# Designing a minibinder against a bacterial transposase

The target was a transposase from the Terrabacteria group, possibly a single domain of the protein.

Target sequence: MGIIFIDQSKLYIRDYVTEGERRKYSFHWQDKDNRLIIRWDNARHWPSVSTFPHHKHIGDKKAVSASNETGLKDVLGTIRDAILKVNRA

Starting 70-residue minibinder: QNFFKKLFKFIIEFPNKDGKKKYFLAYVRARSDSSSSRRILRKVIKVFYSFYEEAKKRGEDFELRIKKAQ

Predicted complex (target, then binder):
């Protein structure tokens, strides 16, 4: 599923439960030029992150970051705040 | 464009009482009309209602409108 915001940025949402009752999610936020802003996901590739398996990828940075944003409310709140900050000019 | 079997567009507006929009508007699109897509859409709408309630608790005069576009 996708959301298009007023600044033409986009969020692609996947959030489901596998057969093992394990939640899998991916929240991919990209700008109007389809460049990554932030991707939040819980793919089990980064065991050294303090919030494992939860992590986020910021822009073009190679290293992942710890993430306490694991649900749509946190993610949509982050995007809302970013959009409102730009619009306050 | 085979990625979209059915397009759901929801227009969500947060006007404030001085008539100027100082916050975001989102168009929500689903790739398919599946139970999974509908479940996620309900979660998104619930989050937007919670943002409205937070704004209302701060004394902001907001109106939440959700319109299905097509």
């Amino acid at each position: 599923m996708g959301i298009i915001f007023i600044d033409q940025s986009k969020l692609y949402i996947r959030d489901y439960v596998t057969e093992g009752e394990r939640r899998k999610y991916s929240f991919h936020w990209q700008d109007k030029d389809n460049r990554l802003i932030i991707r939040w996901d819980n793919a089990r590739h980064w065991p050294s992150v303090s919030t494992f398996p939860h992590h986020k990828h910021i822009g073009d940075k190679k290293a992942v970051s710890a993430s306490n944003e694991t649900g749509l409310k946190d993610v949509l709140g982050t995007i809302r705040d970013a959009i409102l900050k730009v619009n306050r000019a | 464009q085979n990625f979209f079997k059915k397009l759901f567009k929801f227009i969500i507006e947060f006007p404030n009482k001085d008539g100027k929009k100082k916050y975001f508007l989102a168009y929500v699109r689903a790739r398919s009309d599946s139970s999974s897509s509908r479940r996620i859409l309900r979660k998104v709408i619930k989050v937007f209602y919670s943002f409205y309630e937070e704004a209302k608790k701060r004394g902001e005069d907001f109106e939440l409108r959700i319109k299905k576009a097509q």

The target's site comprised a largely hydrophobic stretch at M1–I6, a strand at I13–Y16 and a helical face running from L72 to R88. The binder approached it mainly with its second strand and its helix.

All structures were computed, and each reported effect rests on a model's assessment of the interface rather than on measurement. Every mutation was made in the binder, and each variant was compared with its parent, the best design up to that point.

## Variant 1

Y23F, L25V, V44H and E54T were predicted to impair binding severely, and the complex could not be modelled reliably. In the parent, V44 had rested on target M1 and I3, and E54 had formed salt bridges with target K73 and R80. Burying a polar histidine and removing the acid were both plausible causes.

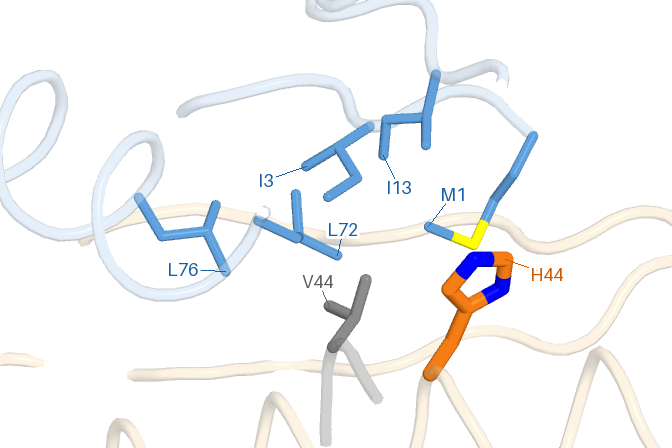
V44H near target M1, I3 and L72, with the old side chain gray, the new one orange and target residues blue. Each close-up shows one of several predicted models, with close polar atoms joined by dashes; the text goes by what most predictions agree on, which may be fewer bonds.

## Variant 2

Y27M, L41V, V47I and S50D were predicted to be neutral, so the parent stayed. D50 gained a salt bridge to target K73, and I47 kept the valine's contacts. However, V41 and V44 largely lost target M1, and M27 kept only its backbone bond to target I4. Gains and losses may have cancelled.

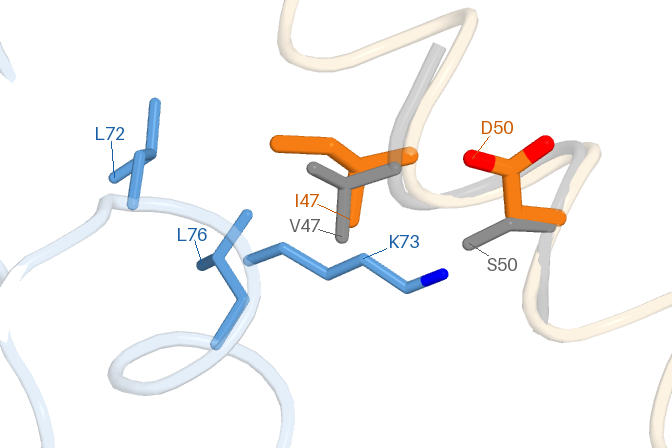
V47I and S50D beside target L72, K73 and L76.

## Variant 3

F4S, S36E, L41F and V47I were predicted to improve binding and were carried forward. Where serine had made no lasting contact, E36 formed a salt bridge with target R14. The larger F41 still met target M1, and I47 still met target L72, K73 and L76; position 4 lay outside the interface. The new charge pair was the likeliest contributor, though it was not tested alone.

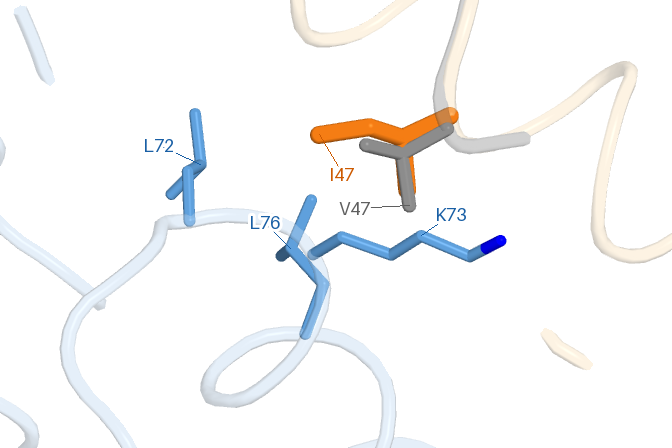
V47I against target L72, K73 and L76.

## Variant 4

With R29L, I47W and F51R, the design was predicted to bind far worse. F51 had covered target K73, L76, G77 and R80, whereas arginine only grazed R80, a like charge. W47 exchanged target L72 for R80, and binder E54 lost its salt bridges. L29 gained contact with target I4, apparently too little to offset the disruption between the helices.

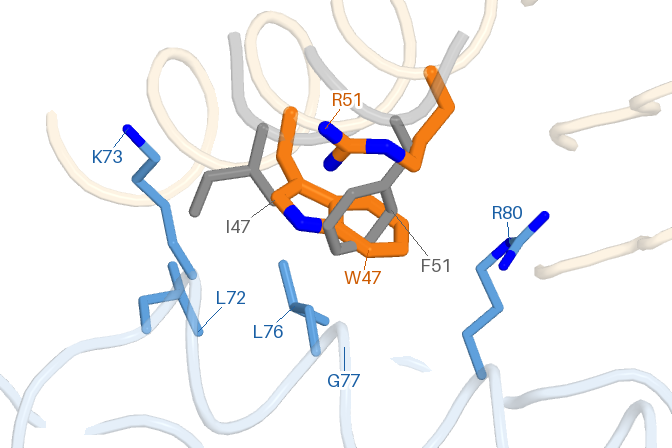
I47W and F51R facing target L72, K73, L76, G77 and R80.

## Variant 5

F41L, V44W and F51Q were expected to hurt greatly, and no dependable binding mode emerged. Leucine had already served at 41 in the starting design, so suspicion fell on the other two. Tryptophan may have crowded the space beside target I3, while glutamine removed an aromatic surface from the target helix.

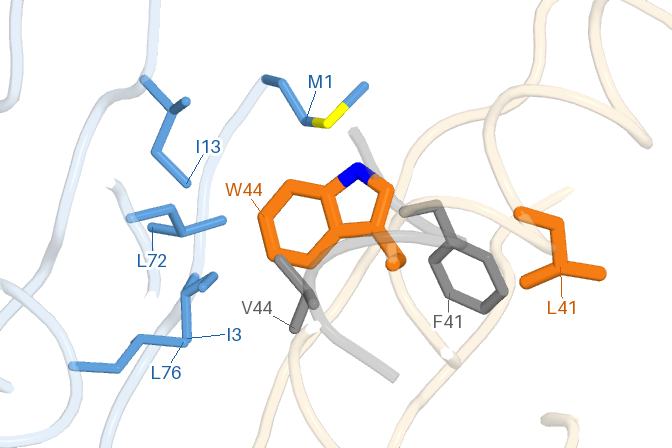
V44W and F41L near target M1, I3 and I13.

## Variant 6

Y23I, R29T and F62P were predicted to be beneficial and gave the next parent. On the binder's second strand, I23 leaned on target I6, where tyrosine had only brushed the target helix. T29 kept its backbone pairing with target G2, added a side-chain hydrogen bond to that backbone and touched target I4. Both residues are β-branched and favor strands, which may have helped. Position 62 made no contact.

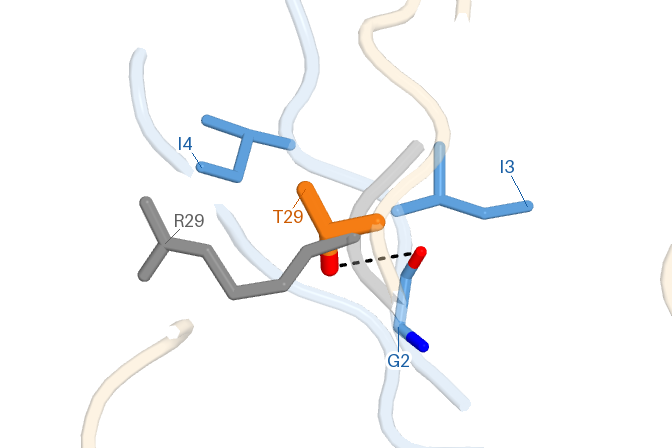
R29T alongside target G2, I3 and I4.

## Variant 7

K22Y, R39K, I47Y and E54Y were predicted to be strongly deleterious. Y22 removed a like-charge encounter with target R88, and Y47 made new hydrogen bonds to the target helix, although it left L72. Meanwhile K39 lost the arginine's bond to the target D15 backbone, and the salt bridges from binder positions 36 and 54 disappeared. These losses seemingly outweighed the added bonds.

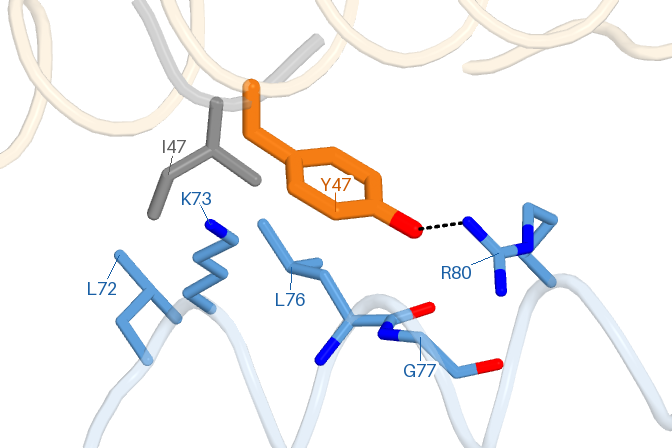
I47Y among target L72, K73, L76, G77 and R80.

## Variant 8

The variant carrying S4P, I23S and E36R was predicted to bind worse. E36 had paired with target R14 and bonded to the D15 backbone; arginine, probably repelled by R14, retained only Y16. The small, polar S23 also gave up most of the contact with target I6. Position 4 remained away from the target.

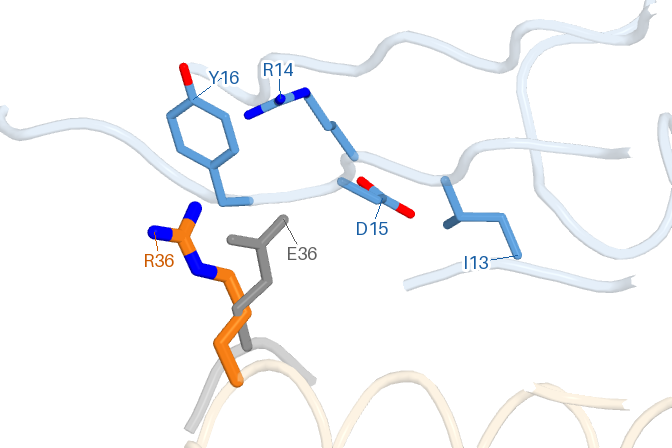
E36R next to target R14, D15 and Y16.

## Variant 9

K6R, I12L, A30F and K43E were expected to help, and all were retained. F30 reached target M1, which alanine had not, while binder V28 regained target I3 and binder S50 bonded to target K73. R6 and L12 made no steady contact. E43 replaced a salt bridge to target D15 with a like-charge approach, so the gain may have come despite that mutation.

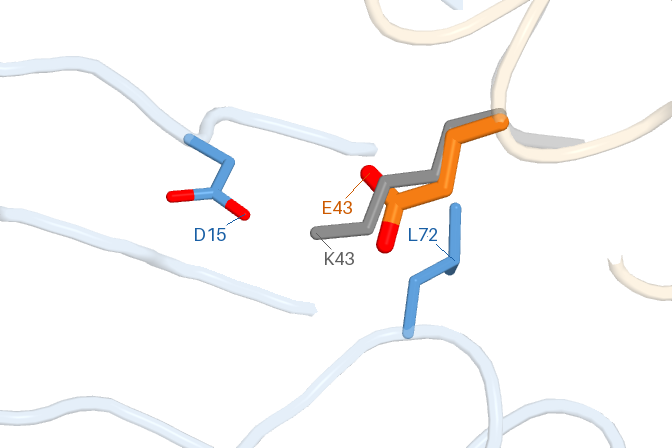
K43E near target D15 and L72.

## Variant 10

L25Y, E36Q and E54V were predicted to impair binding. Y25 preserved the leucine's contacts with target I6. Q36 still bonded to the target D15 backbone but lost R14, and V54 lost target K73 and R80. Because glutamine closely matches glutamate in shape, the comparison suggested that charge mattered, without separating the two positions.

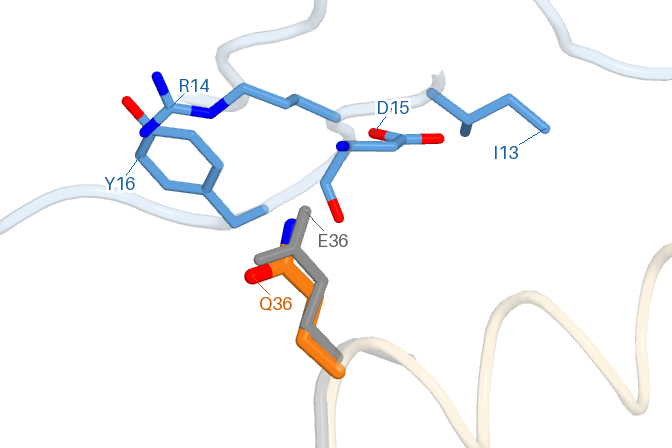
Target R14, D15 and Y16 around E36Q.

## Variant 11

A large loss of binding was predicted for F14T, E36Y, F48S and F51V, and the binder's placement became too uncertain to read contacts. The mutations removed the acid facing target R14 and the rings lying on target L84 and around L76. F48 had no steady target contact but may have supported the binder's fold.

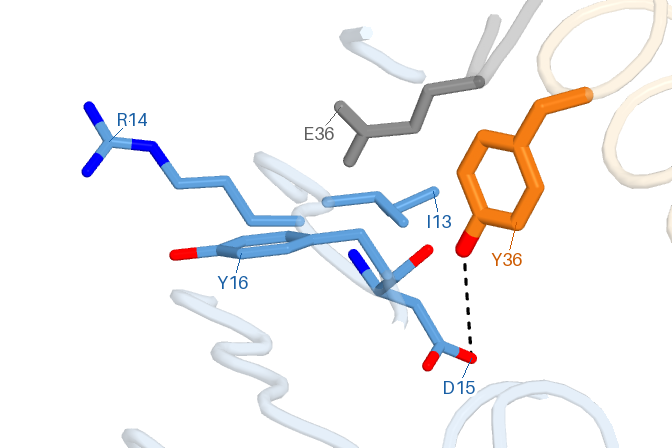
E36Y beside target R14, D15 and Y16.

## Variant 12

F24I, Y27N, T29L and V44F were expected to hurt. F24 had spanned target F5, R80 and I83, linking strand and helix, whereas isoleucine reached only R80. N27 and L29 preserved the backbone pairing, and L29 added target I4. F44 contacted target M1, I3 and L76, but binder V28 lost I3, possibly through crowding.

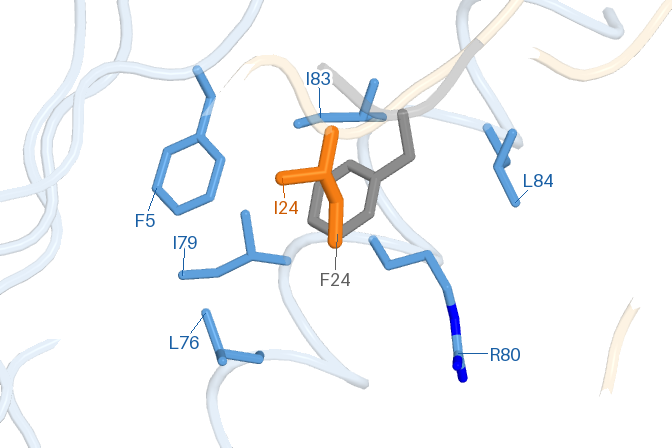
F24I among target F5, R80 and I83.

## Variant 13

Y27F, R39M and F41E were predicted to be deleterious. F27 touched target I3 but lost the backbone bond to I4, a change that removing a hydroxyl did not readily explain. M39 could not donate arginine's hydrogen bond to the target D15 backbone, and the charged E41 no longer met the nonpolar target M1.

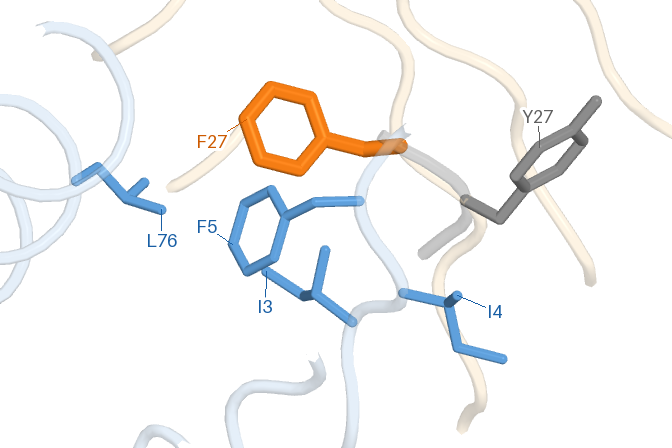
Y27F near target I3, I4 and F5.

## Variant 14

R31Q, E36D, F41K and I47D were predicted to impair binding sharply. D36 kept the charge but lost the bridge to target R14, probably for lack of reach. D47 paired with target R80, yet abandoned L72 and K73 and put an acid against L76, where shedding water would be costly. K41 scarcely met target M1, and position 31 made no contact.

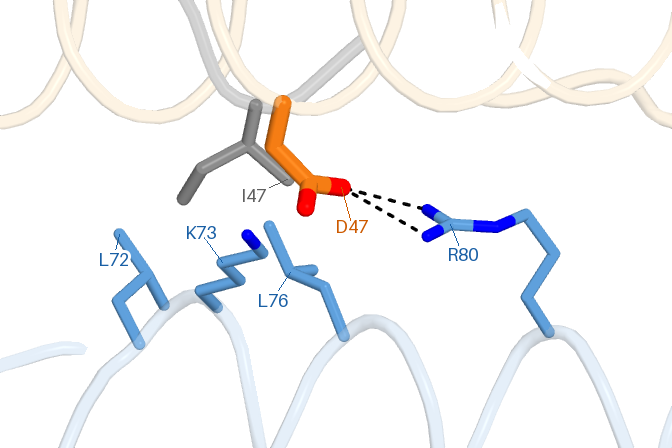
I47D facing target L72, K73, L76 and R80.

## Variant 15

With K20R, R31D and K67E, the design was predicted to bind better and became the parent. None of these positions steadily touched the target before or after, so the contacts did not explain the gain. An effect on the binder's fold or overall charge was possible.

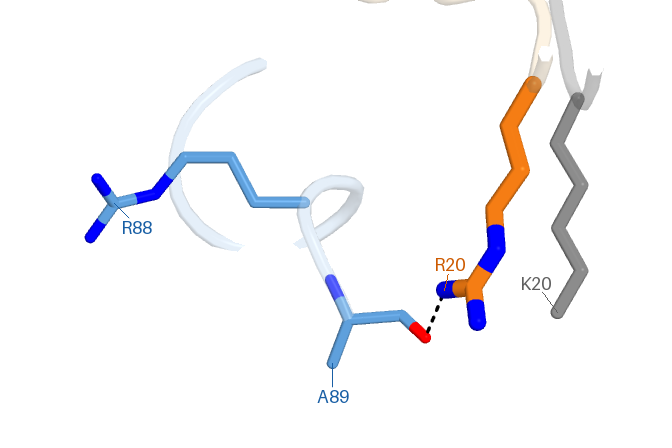
K20R with target R88 and A89.

## Variant 16

Y27E, V28I, E36K and E43R were expected to hurt. R43 restored a salt bridge to target D15, and E27 kept the backbone bond to target I4. However, K36 lost the glutamate's hold on target R14 and D15, binder R39 also released D15, and I28 only skimmed target I3. The restored pair apparently could not compensate.

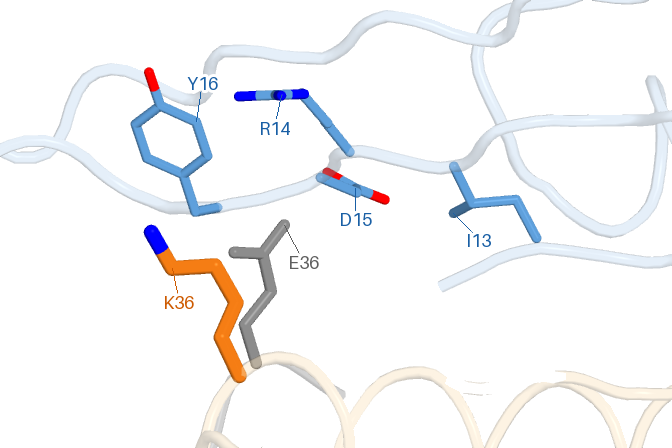
E36K near target R14, D15 and Y16.

## Variant 17

V28A, I40V, V44L and F51W were predicted to impair binding. Although L44 gained firmer contact with target I3, the smaller A28 largely lost it, and V40 lost target D15. W51 kept target L76 and R80 but not K73 or G77, suggesting that a larger ring fitted this face less well.

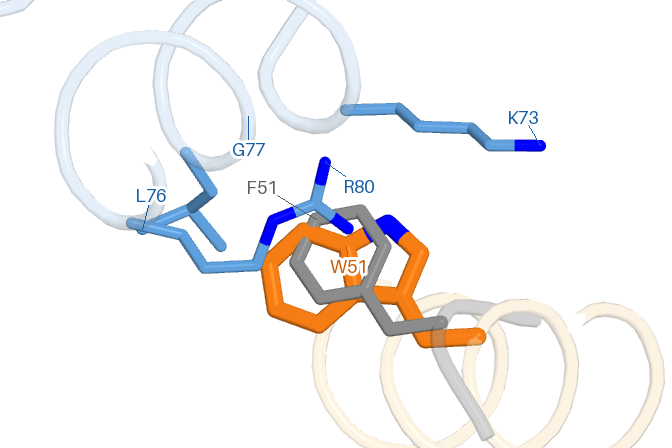
F51W against target K73, L76, G77 and R80.

## The final design

Variant 15 was the best overall, combining the mutations of variants 3, 6, 9 and 15. It was predicted to bind far better than the starting design, with a confidently modelled interface.

Final sequence: QNFSKRLFKFILEFPNKDGRKKIFLAYVTFDSDSSESRRIFREVIKIFYSFYEEAKKRGEDPELRIEKAQ

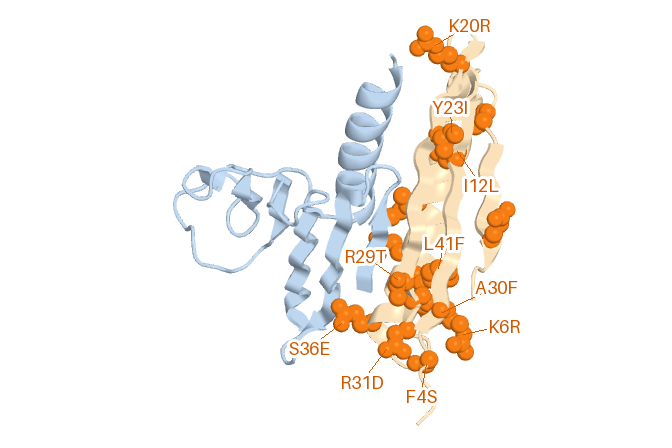
The final complex, with the target pale blue, the binder pale orange and side chains differing from the start as orange spheres.

## What the target wanted

Since mutations came in groups, preferences at single positions remained inferences. The predictions favored a binder strand whose residues 25, 27 and 29 paired through their backbones with target I6, I4 and G2. Beside them, phenylalanine at 24 bridged target F5 and the helix, and valine at 28 met target I3.

On the binder's helix, they favored nonpolar I40 and F41 over target M1, a small valine at 44, isoleucine or valine at 47 against target L72 and L76, and phenylalanine at 51 across target K73, L76, G77 and R80. Polar anchors flanked this core: a full-length glutamate at 36 for target R14, arginine at 39 for the target D15 backbone, and glutamate at 54 for target K73 and R80.

The predictions argued against bulky aromatics at 44 and 47, charges at 41 and 47, and replacing E36, F51 or E54. New salt bridges and hydrogen bonds were not expected to help when they came at the expense of this packing or these anchors.